# Designing a minibinder against D-beta-hydroxybutyrate dehydrogenase

The target is a D-beta-hydroxybutyrate dehydrogenase from Actinomycetes, possibly a single domain of the enzyme. Its binding site spans helices, strands and loops, mixing nonpolar patches with charged side chains.

Target sequence: MNLKGVWLAMVAEIAAIRTTAGTGAIVNNSSVGSLMGNPELPAYGAMKRAVNSLTESAAVTYGPEGIRVNAIAPGHTPTEMIRTWEKGSPRLRERLTAHTPLRRAADPQEIAQAAAWLLSDRSSYVTGTVLRVDGAARA

The starting minibinder has 66 residues: MTEKERYEKAAEQAAKILEKHKKNIKSPLSSLNQLVAIIAQGLSPEDRAEIFTSAAKRLRKLFEEQ

This is the structural model for those sequences.
Amino acid sequence: MNLKGVWLAMVAEIAAIRTTAGTGAIVNNSSVGSLMGNPELPAYGAMKRAVNSLTESAAVTYGPEGIRVNAIAPGHTPTEMIRTWEKGSPRLRERLTAHTPLRRAADPQEIAQAAAWLLSDRSSYVTGTVLRVDGAARA
Amino acid sequence: MTEKERYEKAAEQAAKILEKHKKNIKSPLSSLNQLVAIIAQGLSPEDRAEIFTSAAKRLRKLFEEQ
Repeated sequence: MNLKGVWLAMVAEIAAIRTTAGTGAIVNNSSVGSLMGNPELPAYGAMKRAVNSLTESAAVTYGPEGIRVNAIAPGHTPTEMIRTWEKGSPRLRERLTAHTPLRRAADPQEIAQAAAWLLSDRSSYVTGTVLRVDGAARA
Repeated sequence: MTEKERYEKAAEQAAKILEKHKKNIKSPLSSLNQLVAIIAQGLSPEDRAEIFTSAAKRLRKLFEEQ
């Protein structure tokens, strides 16, 4: 999804919140690559940095309405994109794991749990942040 | 595992995760949609909609059974 698509999806979610509970939460999908340079995927990293900026702007804009807006920045996960890159770069998984202090890829369910927390009232004072769920890879 | 089986598993996981938070979620369907978008990143809009529809049916049953 390109940057315009992220913006439009966020506007649609805000409209849905306004017409239902009146308050709510949004979690945008970013990446650890948005927080550091990626020489093989510069357009992807640039787009994800823009997602971080939209997140911060939306949090400021819609915070007074009780709408929280955050982003999640996953690190190494076994996605179809990573599996494709591993075919073209045979030690990619080993390199990603070595740069991750927890020394493993995240289970997709672990990323989903963090996102669910940000969507819940348990994170009621958290807005405008990019939450890394990356096993400290960016730290 | 087939692509269909992977999608069904993702839908089940998304619904179960969100059900665990149901007392703290104000907009369960909106939250589910956002969770599916994160889990199914990189899939076509049609495939994401299929995952969401399956997960939404399960979520409604889980919320009603509580």

All effects on binding are estimated from modeled structures, and none has been tested experimentally. Each step mutates the parent, the best design so far. Target residues are labeled as such, and all others belong to the binder.

## 1. What do S27N, Q41G and R48Q do?

They are predicted to be tolerated, with no clear gain, so the parent stays. Loop residue S27 only grazes the target, whereas N27 rests against target I17 and hydrogen-bonds to target T20. Meanwhile, G41 gives up the hydrogen bond from Q41 to target N29. Position 48, in helix 3, makes no lasting contact either way. The gain and loss may cancel.

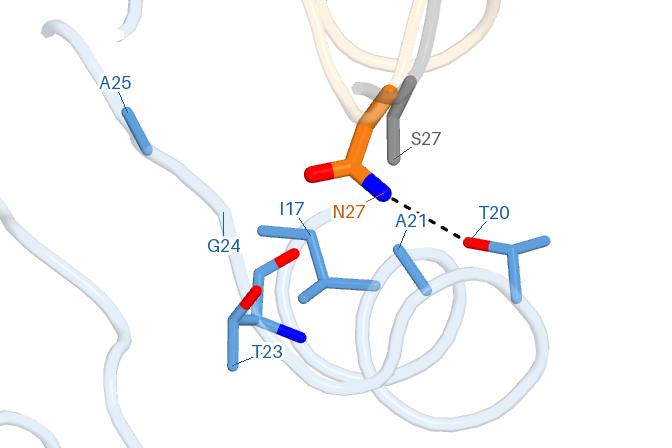
S27N near target I17, T20 and T23, with the old side chain gray, the new one orange and target residues blue. The close-ups each come from a single predicted structure, whose polar contacts are dashed; a bond that most other predictions lack is treated as absent in the text.

## 2. How does Q34W fare?

Predicted binding is much weaker. From helix 2, Q34 lies against target E13 and L119 and hydrogen-bonds to the backbone of target strand residues A25 and V27. The variant cannot be placed reliably. Tryptophan is probably too bulky here, and it cannot both donate and accept hydrogen bonds as an amide does.

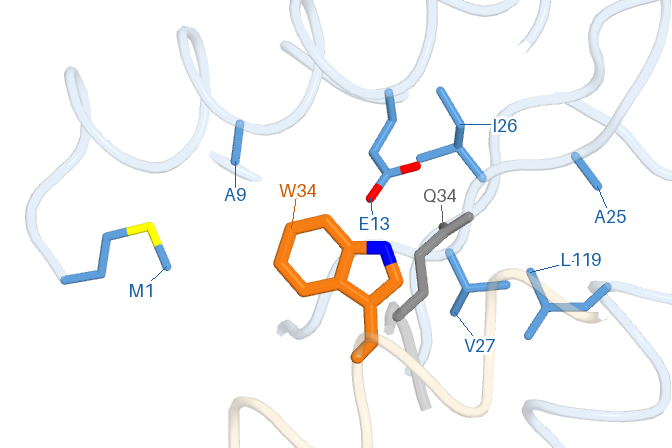
Q34W laid onto the parent's pose, beside target E13, A25, V27 and L119.

## 3. What follows from I38N, I39A and Q41G?

The calculation strongly disfavors them. In the parent's helix 2, I38 meets target N29 and I111, and I39 meets target A112, while nearby Q41 hydrogen-bonds to target N29. No dependable complex emerges for the variant. Losing two hydrophobic side chains is a plausible cause, though this step cannot separate the mutations.

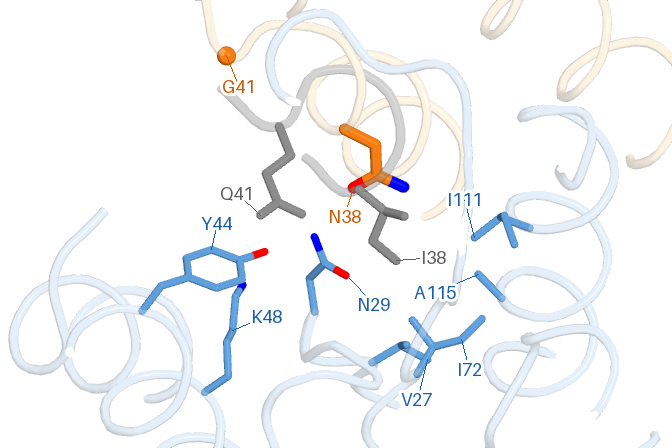
I38N and Q41G laid onto the parent's pose, near target N29, I72 and I111.

## 4. What happens with E3K and N24D?

The pair is predicted to be advantageous and enters the parent. In helix 1, E3 sits near target E80, another negative charge, whereas K3 has no persistent contact. Loop residue D24 keeps the backbone hydrogen bond to target D121 and adds a salt bridge with target R122. K26 also gains contact with target A21 and a salt bridge with target D121. Better charge matching may explain the result, through either mutation or both.

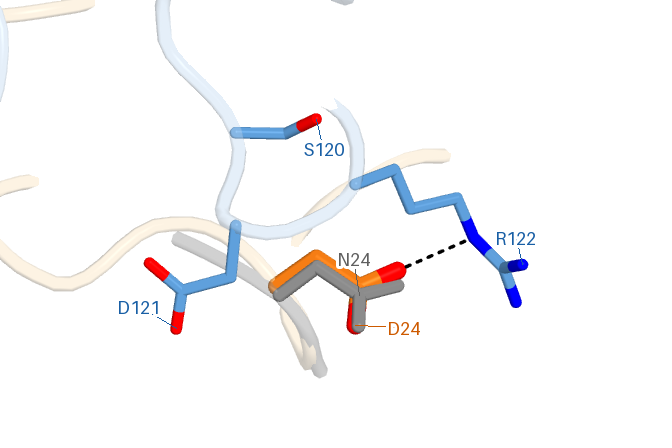
N24D beside target S120, D121 and R122.

## 5. How do I38L, G42F and S54R affect binding?

They are expected to hurt considerably. L38 keeps the contact with target I111 and adds target N29 and I72. Loop residue G42 only brushes target M81, while F42 presses against target T79 and M81. Position 54 remains outside the interface, and Q34 loses contact with target L119. Extra contacts need not mean a better fit, and the cause is unresolved here.

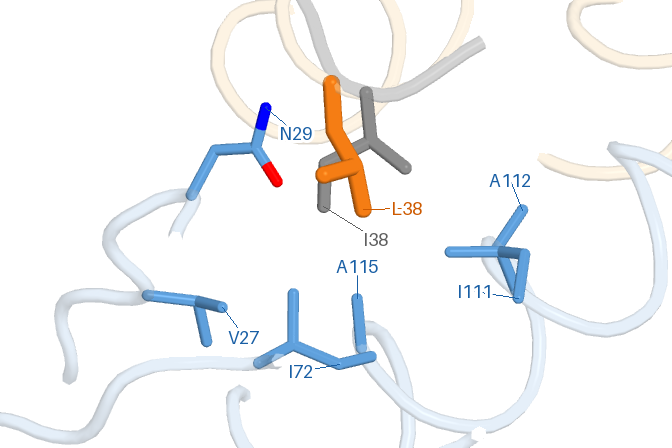
I38L among target N29, I72 and I111.

## 6. What does I38L do alone?

It is predicted to be damaging, though less so than the previous trio. Leucine again reaches target N29 and I72 as well as I111, so the contacts do not explain the loss. Isoleucine branches closer to the backbone, a shape that may suit this pocket better.

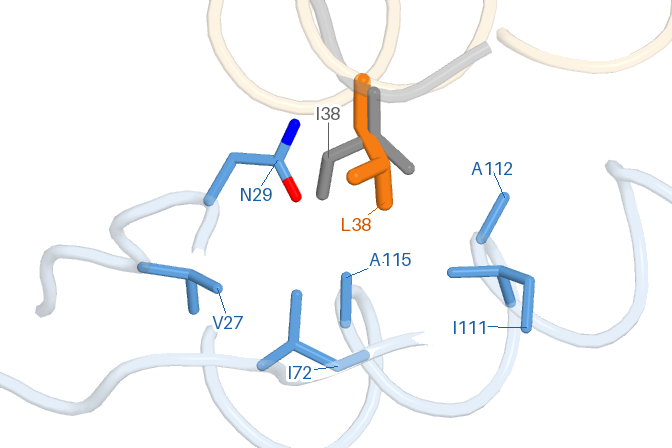
I38L with target V27, N29, I72 and I111.

## 7. What about K16R, I38L and G42F together?

Predicted binding is far weaker. In the parent, K16 has no stable target partner, I38 touches target I111 and G42 skims target M81. The variant's placement is too uncertain to read contacts from. Suspicion falls on I38L and G42F, which it shares with step 5.

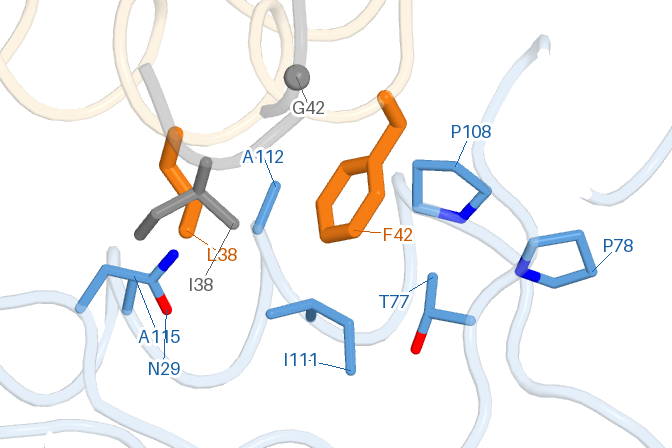
I38L and G42F with target N29, T77, P78 and I111.

## 8. How do K26H and S30P fare?

This pair is disfavored by the calculation. H26 replaces the salt bridge to target D121 with a hydrogen bond and packing, and no longer meets target A21. P30 trades serine's hydrogen bond to target E13 for contact with target A16 and I17. Several other contacts shift too. The lost charge pair or proline's constraint on helix 2 could be responsible.

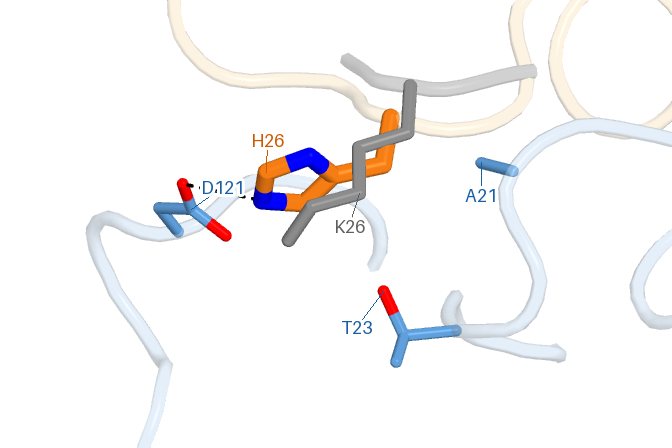
K26H near target A21, T23 and D121.

## 9. What does G42F do by itself?

It is predicted to be highly damaging. The ring adds packing against target T79 and M81, but I17, I38 and L43 lose their respective contacts with target Q109, I111 and E80. The loop may need glycine's small size or backbone freedom. This mutation could account for much of the loss in steps 5 and 7.

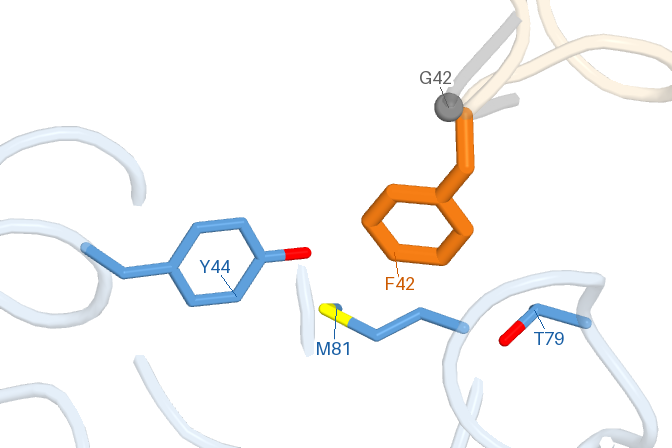
G42F beside target Y44, T79 and M81.

## 10. What comes of K20Y, K26L and I38Y?

The combination is expected to hurt badly. In the parent, K20 lightly touches target Q113, K26 pairs with target D121 and I38 rests on target I111. The variant has no trustworthy bound structure. Leucine cannot form the salt bridge, and tyrosine may overfill the space around position 38.

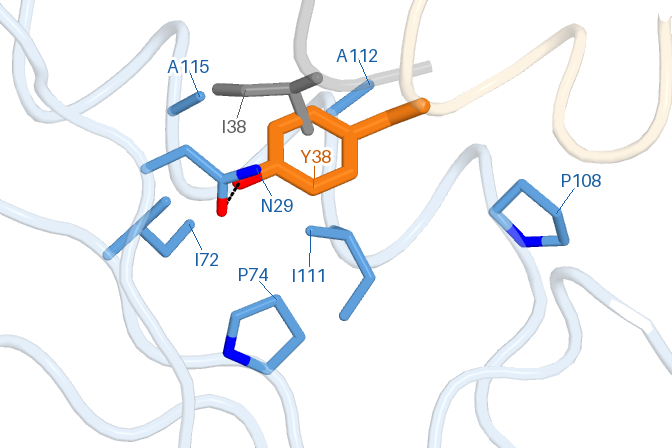
I38Y among target N29, I72, P74 and I111.

## 11. How does the binder respond to K20R, N33D and I39G?

Its predicted binding becomes much weaker. Beforehand, K20 and N33 only graze target Q113 and E13, respectively, while I39 sits against target A112. The new contacts cannot be assigned reliably. D33 might repel target E13, and G39 removes a nonpolar side chain and may loosen helix 2.

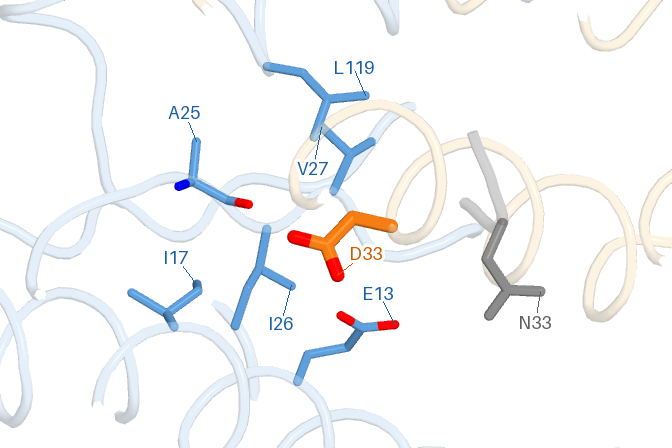
N33D laid onto the parent's pose, near target E13 and I17.

## 12. What is the effect of I39A alone?

It is strongly disfavored by the calculation. I39 covers target A112, and with alanine there the model finds no convincing placement. Because alanine suits helices, lost hydrophobic packing is a likelier cause than a broken helix. Shortening this side chain may also underlie steps 3 and 11.

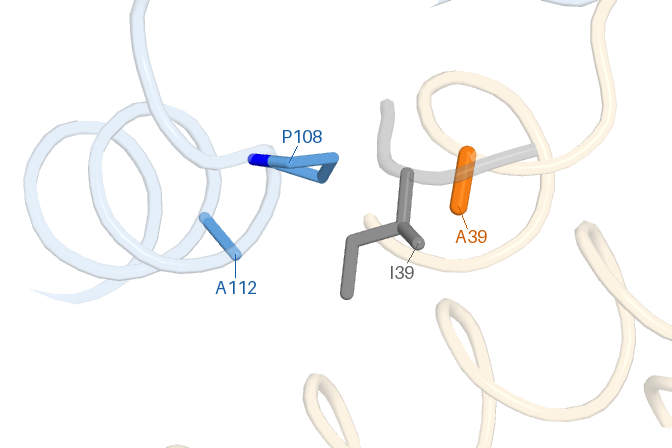
I39A with target P108 and A112.

## 13. What does Q13M change?

Predicted binding is stronger, and this variant becomes the parent. From helix 1, Q13 contacts only target Q109, whereas M13 also reaches target W85 and P108. A nonpolar side chain plausibly suits those two rings. Elsewhere, R6 gains packing against target W85 and E86, and I38 against target V27, although L35 loses target A115, A116 and L119.

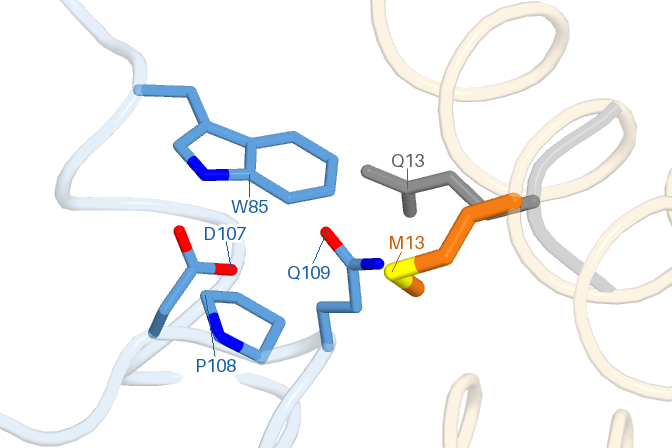
Q13M beside target W85, P108 and Q109.

## 14. Where do R6T, A10P and I25F lead?

They are expected to hurt. R6 lies against target I82 and W85 and forms a salt bridge with target E86, but T6 scarcely reaches that glutamate. P10 loses alanine's contact with target W85 and may distort helix 1. Loop residue F25 keeps target L119 and S120 and adds target A116, which H21 loses. No single mutation can be blamed.

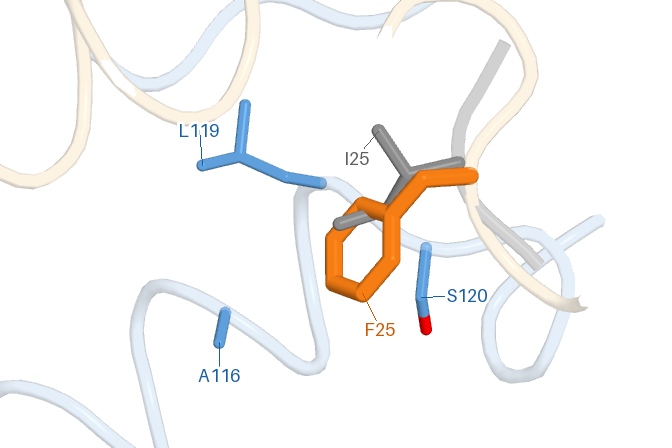
I25F near target A116, L119 and S120.

## 15. What happens with K26N and I38W?

Together they are predicted to be very damaging. N26 hydrogen-bonds to target T23 but forfeits the salt bridge with target D121. W38 retains target V27, N29 and I72 and adds target P74, I111 and A115. Meanwhile, R6 loses packing against target W85 and E86, and M13 against target P108. The large ring may shift the binder at the expense of helix 1, though the lost charge could matter too.

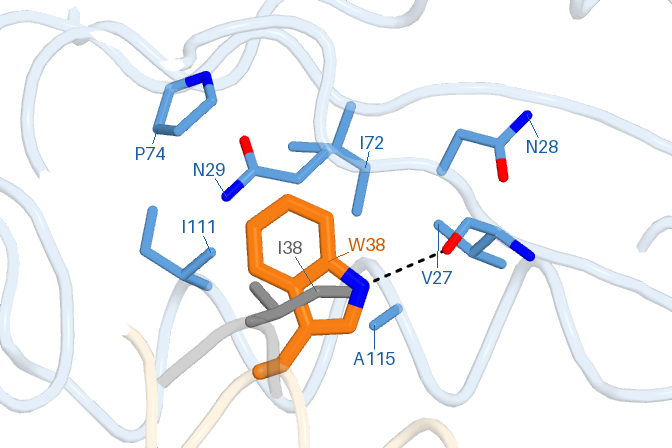
I38W among target V27, I72, P74 and I111.

## 16. How do M13V, D24S and S30N fare?

The calculation favors them, and all three are kept. V13 retains target W85 and Q109 but not P108. S24 preserves the backbone hydrogen bond to target D121 while losing the salt bridge with target R122. N30 gives up the hydrogen bond to target E13 for glancing contacts. Y7 now meets target I82, and L35 regains target A116. The binder may settle better overall, but these mixed changes do not clearly explain the gain.

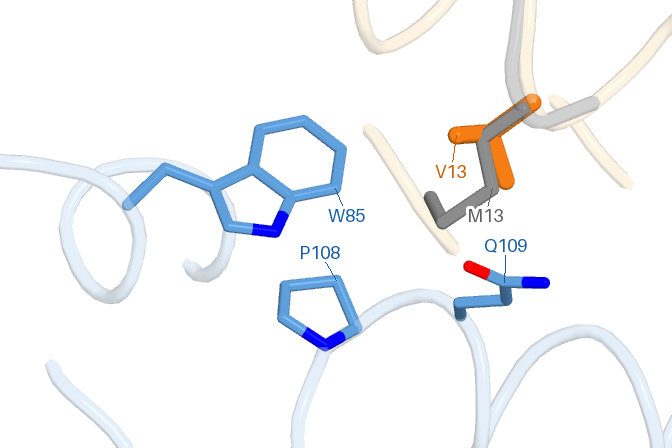
M13V beside target W85, P108 and Q109.

## What this target wants from a binder

The best design comes from step 16, with predicted binding far stronger than at the start. Its net mutations are E3K, Q13V, N24S and S30N.

Final sequence: MTKKERYEKAAEVAAKILEKHKKSIKSPLNSLNQLVAIIAQGLSPEDRAEIFTSAAKRLRKLFEEQ

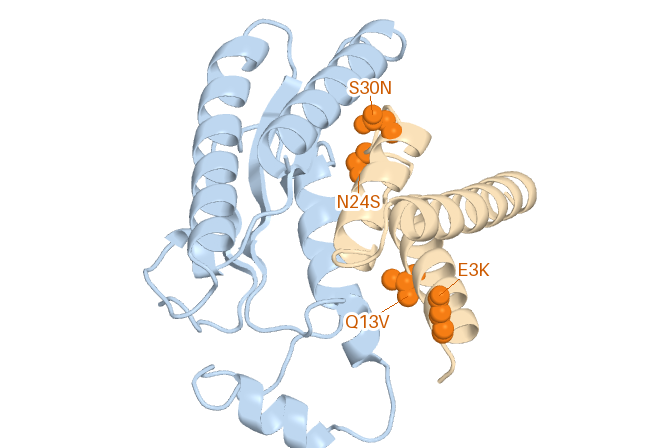
The final complex, with the target pale blue, the binder pale orange and side chains that differ from the start as orange spheres.

The predictions favor an interface built around helix 2. Q34 supplies an amide for the backbone of target A25 and V27, while aliphatic L35, I38 and I39 cover the surface around target V27, I72, A112 and L119. Isoleucine is preferred to leucine at 38 and to alanine at 39.

On helix 1, they favor a nonpolar residue at 13 beside target W85, and the best design keeps R6 paired with target E86. In the following loop, I25 rests on target L119 and S120. Position 24 bonds to target D121 through its backbone, which asparagine, aspartate and serine all allow.

The predictions argue most clearly against tryptophan at 34, a shortened side chain at 39 and phenylalanine in place of G42. Aromatic residues at 38, helical prolines, replacement of K26 and an acidic residue near target E80 also look unfavorable, though only from combined mutations. Added contacts deserve caution whenever they displace existing ones.